# Side-chain swaps in a minibinder against ribosomal protein uS8

The target was the bacterial small ribosomal subunit protein uS8.

Target sequence: MAQRNSSNKKSKLTRTKRPRLGTPAVSDPIADMLTRIRNAAMAKHLEVNVPVSKMKTEIASILLREGYIRGFQLVDRGRQLRIRLKYDSRRQPAISGLKRVSRPGRRVYARHEELPRVLGGLGVAILSTSQGVVTAKDATHKGIGGELVGYIW

Starting binder sequence: MKRVRVEVRLSEPGDFKILPVKVDDEEIYVLVELSADGKAKVTTSSNKDYKFIVIINGKEVEVQ

Modelled complex:
Amino acid sequence: MAQRNSSNKKSKLTRTKRPRLGTPAVSDPIADMLTRIRNAAMAKHLEVNVPVSKMKTEIASILLREGYIRGFQLVDRGRQLRIRLKYDSRRQPAISGLKRVSRPGRRVYARHEELPRVLGGLGVAILSTSQGVVTAKDATHKGIGGELVGYIW
Amino acid sequence: MKRVRVEVRLSEPGDFKILPVKVDDEEIYVLVELSADGKAKVTTSSNKDYKFIVIINGKEVEVQ
Repeated sequence: MAQRNSSNKKSKLTRTKRPRLGTPAVSDPIADMLTRIRNAAMAKHLEVNVPVSKMKTEIASILLREGYIRGFQLVDRGRQLRIRLKYDSRRQPAISGLKRVSRPGRRVYARHEELPRVLGGLGVAILSTSQGVVTAKDATHKGIGGELVGYIW
Repeated sequence: MKRVRVEVRLSEPGDFKILPVKVDDEEIYVLVELSADGKAKVTTSSNKDYKFIVIINGKEVEVQ
């Protein structure tokens, strides 16, 4: 057997596939976070972990401030963001739903005058702006627009 | 309003660090980002009304 070592692939010496490449990347990490939160809330879990990032931490802070979660912390040597879910006395989640809006490849932007109201103003729209991740309410107050990340209700 | 001191090393605008901070008998998590204008942006795991005193590379910076 001629082992033409296309070693540029780390080792073409053997015909076994080289699995030491990194894990496949999630194409939309924010959609992944929201999906994990929704699934955990529907399953009545106390908490859910997501891989940490700046934007996920900023979103979690908004969820806490708006009363949708109990808190969050770093775990697994700072690699995971643990989100503590919030339930009422009948064990219904404080989060009724979450929707990803802007996505890689299909970005959605809004001016502060065009920001939608969620459930007649009872929910929260989240934007990514030049001043950071904020609610639509905050963006309107500041007179800025941004990328419409999603809704929480 | 309780004052909370946070000290980090950040080299370039856009850099950030998420670190634990012990306040009273609780541990909170604080994200500190160095902005392009030299100010700090702070995001926290607490609902309490803290005033953050942010020191980046040994210098106190304004919090936006």

All structures and binding outcomes described here were predicted by computation, and none was measured in an assay.

## The binder's strands and the loop after strand 4

The first mutant combined T to N at position 43 with S to W at position 45, and predicted binding was greatly reduced relative to the start. Binder T43 had grazed target T57, E58 and S61, while S45 had rested on target F72. The mutant could not be placed reliably. Tryptophan may have crowded the loop, but the two swaps were not separated.

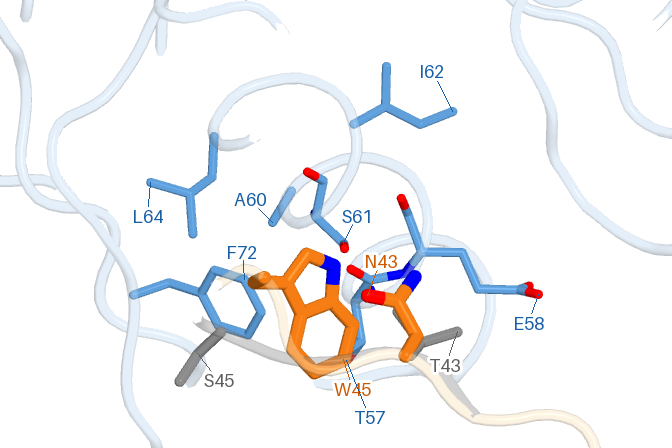
The swaps T to N at position 43 and S to W at position 45, overlaid on the earlier pose, with old side chains gray, new ones orange and target residues, including T57, S61 and F72, blue. These views use one predicted model apiece and draw its polar contacts as dashes; some don't hold up in repeat predictions, and the text doesn't count them.

Swapping L to F at position 31 was also strongly disfavored by the calculation. On strand 3, the leucine had packed against K54 and T57 of a target helix. No reliable pose emerged with phenylalanine, whose rigid ring was perhaps too large for that space.

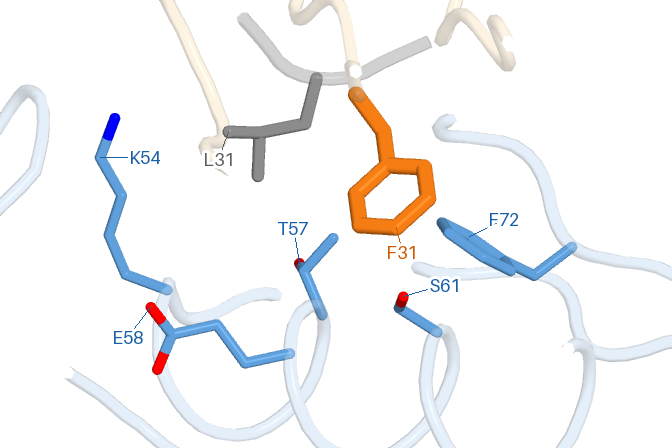
L to F at position 31, with target K54, T57 and E58.

With I to V at position 18, predicted binding was reduced. This strand 2 isoleucine had lain against target T57 and L74. Valine, one carbon smaller, left the binder's placement uncertain and may have fallen short of that patch.

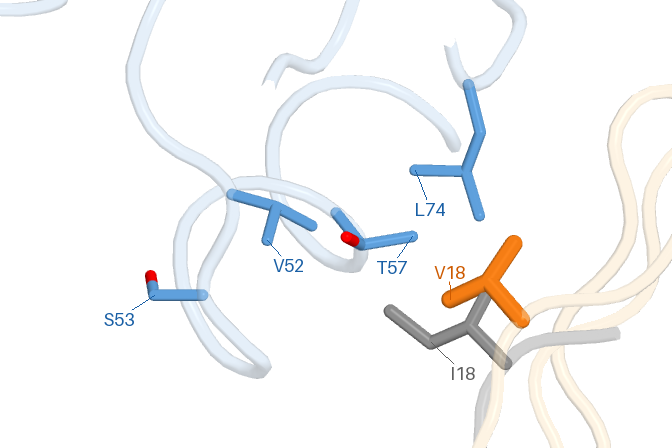
I to V at position 18, with target T57 and L74.

The calculation strongly disfavored S to V at position 45. Serine had sat against target F72, and valine gave no dependable complex. Although a nonpolar group can suit an aromatic neighbor, this loop position seemed to need something small or polar.

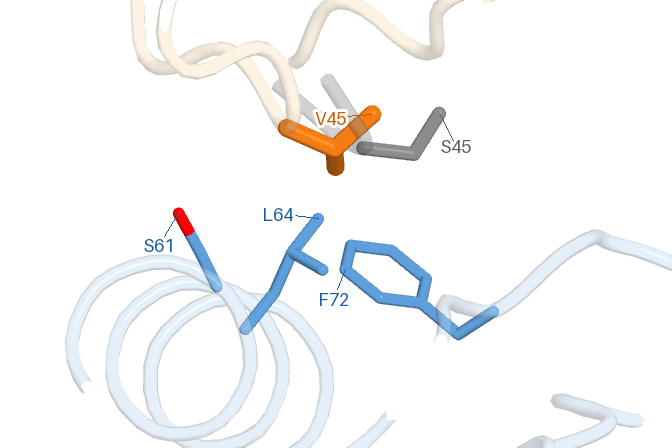
S to V at position 45, with target S61, L64 and F72.

Predicted binding was reduced by L to Q at position 31. Leucine's packing on target K54 and T57 gave way to an uncertain pose. A polar amide was probably a poorer partner for the hydrocarbon portions of those residues.

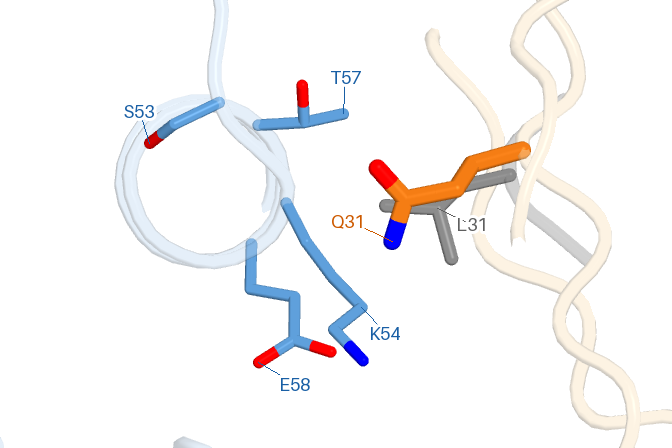
L to Q at position 31, with target K54 and T57.

The next mutant, I to H at position 18, was disfavored by the calculation. It had no trustworthy pose, and the flat, polar imidazole plausibly matched target T57 and L74 less well than isoleucine had.

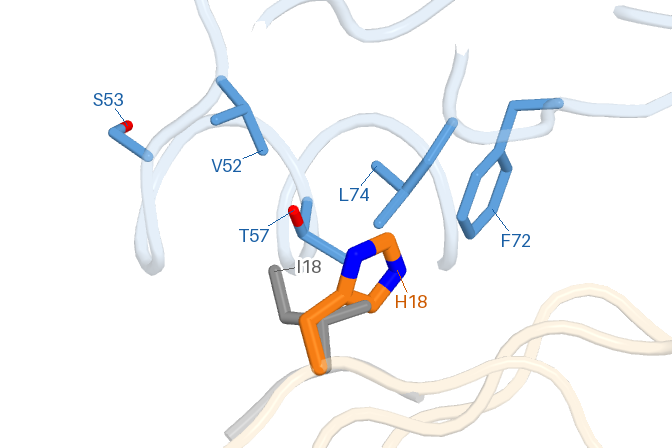
I to H at position 18, overlaid on the earlier pose, with target T57, F72 and L74.

Changing F to N at position 16 reduced predicted binding. The strand 2 phenylalanine had leaned on target K54, whereas the mutant could not be positioned with confidence. Aromatic rings offer a broad face to a lysine chain, which asparagine presumably could not replace.

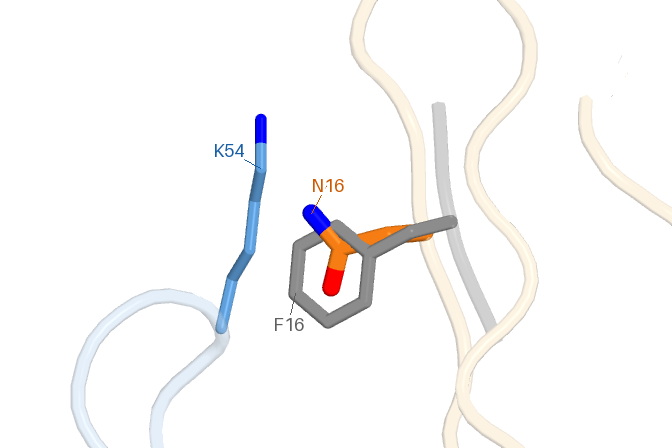
F to N at position 16, with target K54.

A double mutant, F to S at position 16 and K to L at position 41, was likewise disfavored by the calculation. It removed both the ring beside target K54 and the charge that had formed a salt bridge with target E58. Its pose was unresolved, and either loss could have mattered.

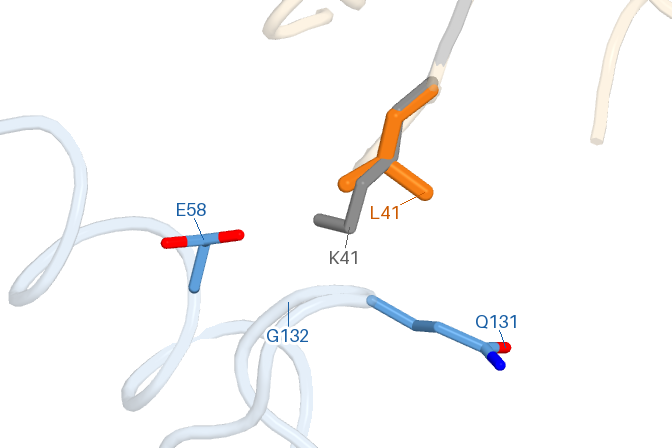
K to L at position 41, overlaid on the earlier pose, with target E58, Q131 and G132.

For S to F at position 46, predicted binding was reduced. The loop serine had only brushed target L64. A larger nonpolar group might have extended that contact, but no reliable complex was obtained, and the cause remained unclear.

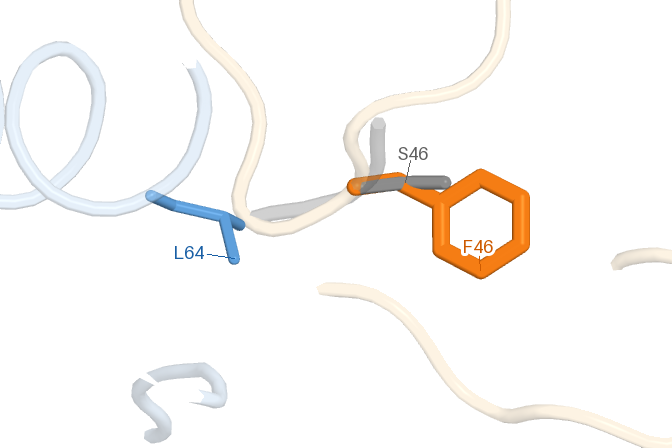
S to F at position 46, with target L64.

Swapping L to R at position 31 left predicted binding essentially unchanged. The binder adopted a different pose, however, with R31 against target L122 instead of K54 and T57. The result therefore did not show that arginine suited the original site, and the starting sequence remained the working design.

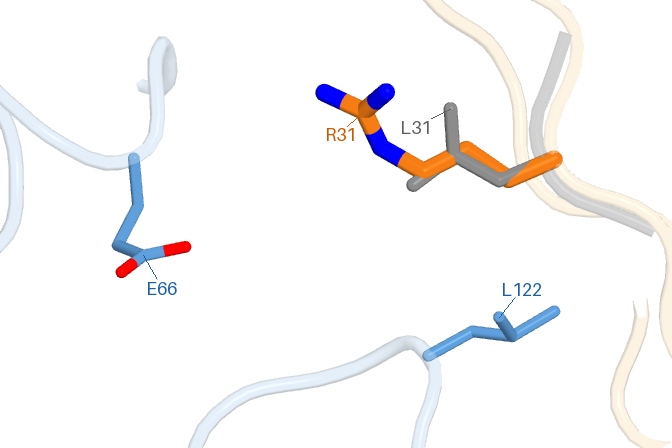
L to R at position 31, with the earlier binder overlaid on the new pose near target E66 and L122.

## Strand 2 and the target's N-terminal region

Together, F to W at position 16 and P to L at position 20 greatly improved predicted binding. Where F16 had packed on target K54, W16 covered target K17, S53 and K54. P20 had made no consistent contact, whereas L20 lay against target K12 and formed a backbone hydrogen bond to target T14. The pose shifted, and binder K41 gained packing on target Q131 and a hydrogen bond to the backbone of target S130.

The indole offered more surface, and removing proline freed a backbone NH, so either swap could have contributed. Both entered the working design.

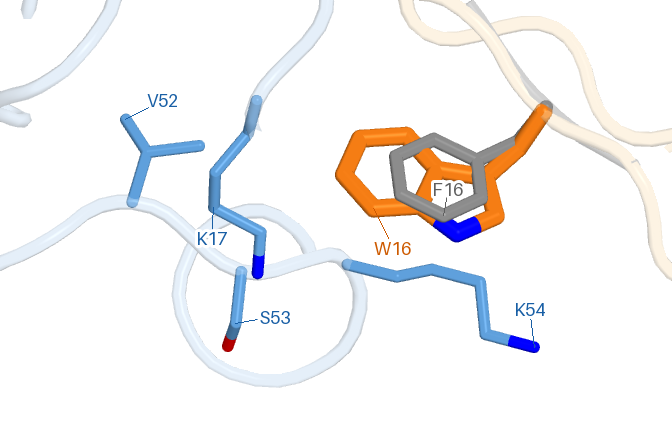
F to W at position 16, with the earlier binder overlaid on the new pose near target K17, S53 and K54.

Predicted binding was improved further by K to T at position 22, which was carried forward. The lysine had made glancing contact with target S7 and K9, and threonine lay just as lightly against target K9 and K10. Packing explained little, but removing a positive charge near this lysine-rich stretch may have eased repulsion.

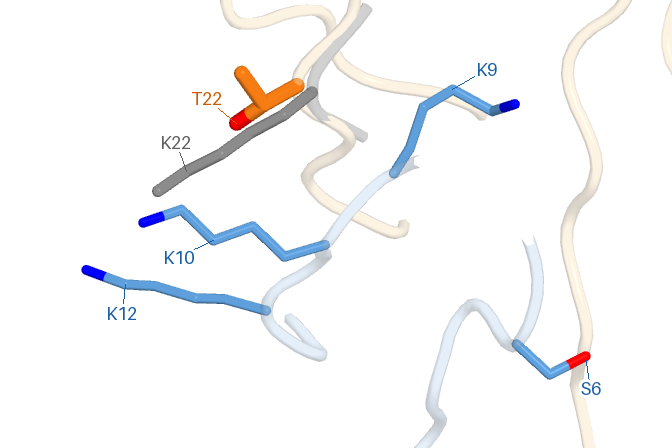
K to T at position 22, with target K9, K10 and K12.

The reversion of W to F at position 16 was strongly disfavored by the calculation. In the working design, W16 had packed on target S53 and K54, and with phenylalanine the pose became uncertain. This single swap showed that tryptophan mattered in this background, probably through its broader ring.

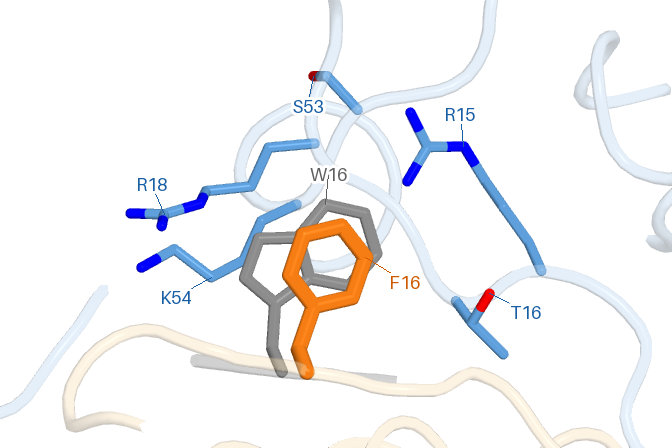
W to F at position 16, with target R15, S53 and K54.

With K to I at position 17 of the binder, predicted binding was greatly reduced. The lysine had packed against target R15, and isoleucine kept that contact while adding target L13. These contacts did not account for the loss.

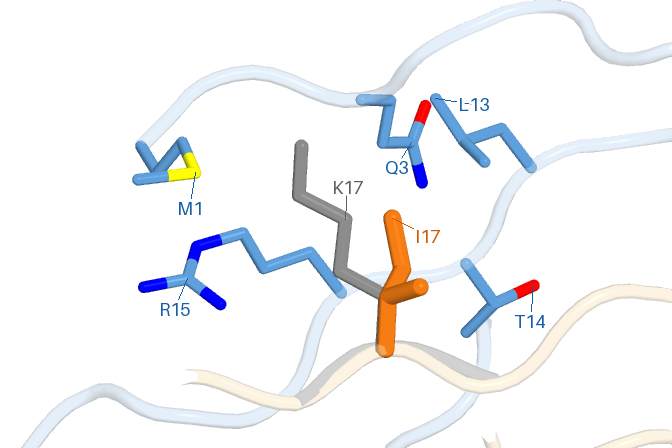
K to I at binder position 17, with target L13, T14 and R15.

The calculation favored L to K at position 20, and this swap joined the working design. L20 had packed on target K12 and shared a backbone hydrogen bond with it, whereas K20 only skimmed target S11. Neither the lighter contact nor the added positive charge near a basic segment explained the gain.

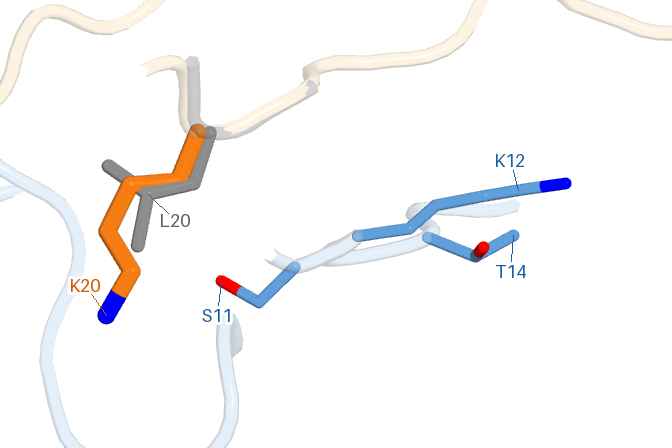
L to K at position 20, with target S11, K12 and T14.

## The margins of the interface

Predicted binding was about the same after E to T at position 27. Neither residue made a lasting target contact from this strand 3 site, although the pose shifted and binder T43 lost its packing on target T57. The swap was not kept.

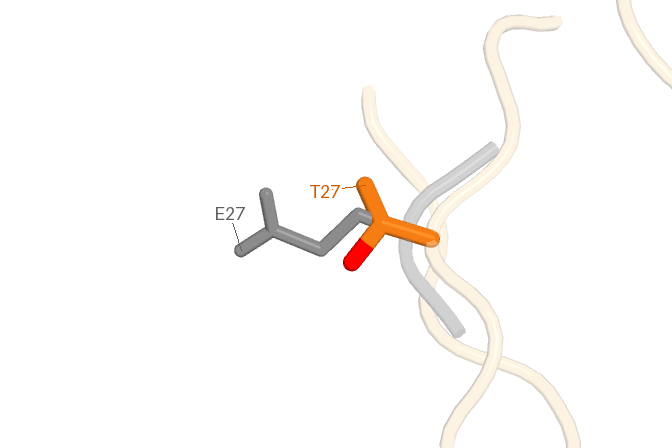
E to T at position 27, with no target residue near enough to draw.

Pairing E to T at position 27 with N to D at position 47 reduced predicted binding. Position 27 stayed clear of the target. In the loop, N47 had packed on target L64, but D47 scarcely reached it in the shifted pose.

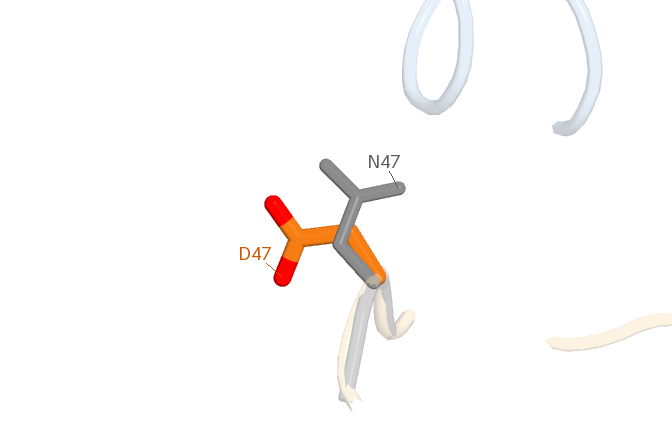
N to D at position 47, with the earlier binder overlaid on the new pose and no target residue near enough to draw.

On its own, N to D at position 47 was also disfavored by the calculation. The pose again moved and the contact with target L64 loosened, so this swap was sufficient to explain the preceding result. A carboxylate is costlier to shield from water than an amide, which may have made it a poor neighbor for leucine.

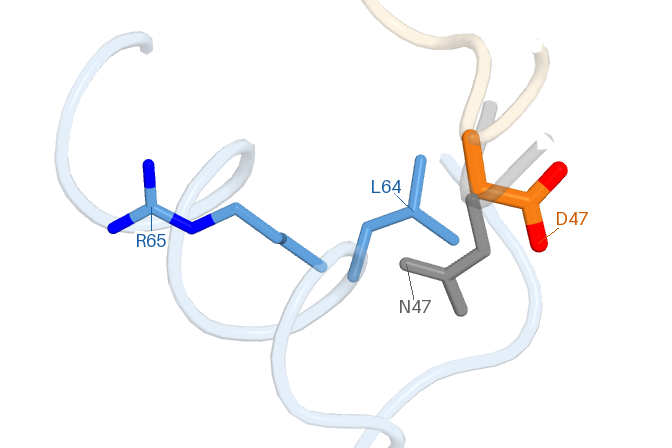
N to D at position 47, with target L64 and R65.

Swapping K to V at position 17 of the binder greatly reduced predicted binding. The lysine had no persistent target contact in the working design. Valine packed on target Q73 in a shifted pose, while binder T43 lost its packing on target T57. Both β-branched, nonpolar replacements at position 17 thus added a contact yet fared much worse, perhaps by altering how strand 2 settled on the target.

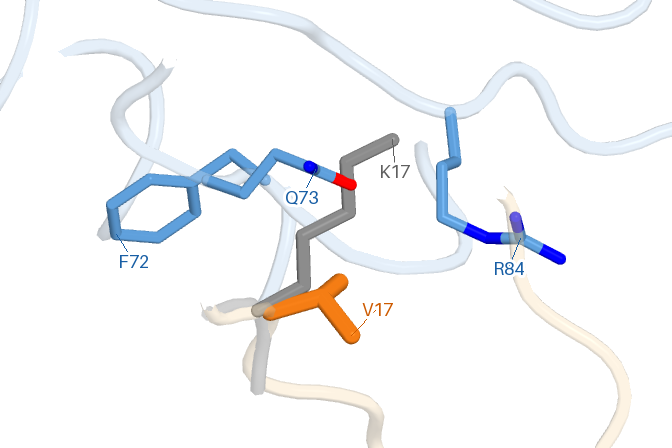
K to V at binder position 17, with the earlier binder overlaid on the new pose near target F72, Q73 and R84.

## The interface as a whole

The best design carried F to W at position 16, P to K at position 20 (by way of leucine) and K to T at position 22. Its predicted binding was greatly improved over the start, and its interface was modelled with confidence.

Final binder sequence: MKRVRVEVRLSEPGDWKILKVTVDDEEIYVLVELSADGKAKVTTSSNKDYKFIVIINGKEVEVQ

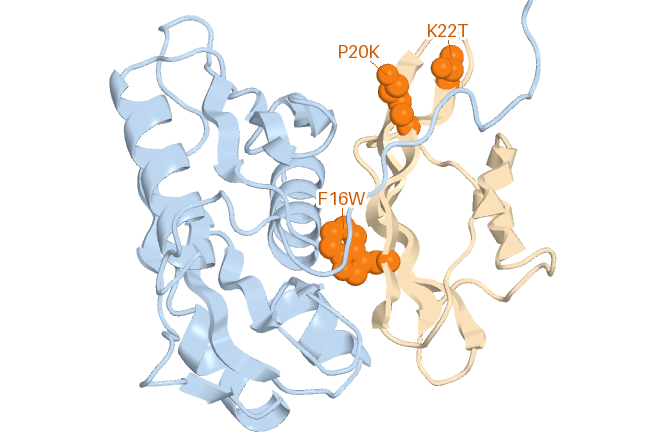
The final complex, with the target pale blue, the binder pale orange and side chains that differ from the start as orange spheres.

The predictions favored a binder that covered target S53, K54, T57 and L74 with well-fitted nonpolar groups: a broad tryptophan at position 16, isoleucine at 18 and leucine at 31. Binder Y29 packed on target Q73 and L74 and hydrogen-bonded to the latter's backbone, binder E33 formed a salt bridge with target K54 despite lying near target E58, and binder T44 made a backbone hydrogen bond to target S61. Those three positions were never varied, and T43, against target T57 and E58, was never varied alone.

In the binder's loop, the calculation preferred a small serine at 45 beside target F72 and a neutral asparagine at 47 beside target L64. Along strand 2 it preferred lysine at 17 and 20 and threonine at 22, for less evident reasons. The swaps to avoid, by these predictions, were smaller residues at 16, isoleucine or valine at 17, valine or histidine at 18, phenylalanine or glutamine at 31, added nonpolar bulk at 45 or 46, and aspartate at 47.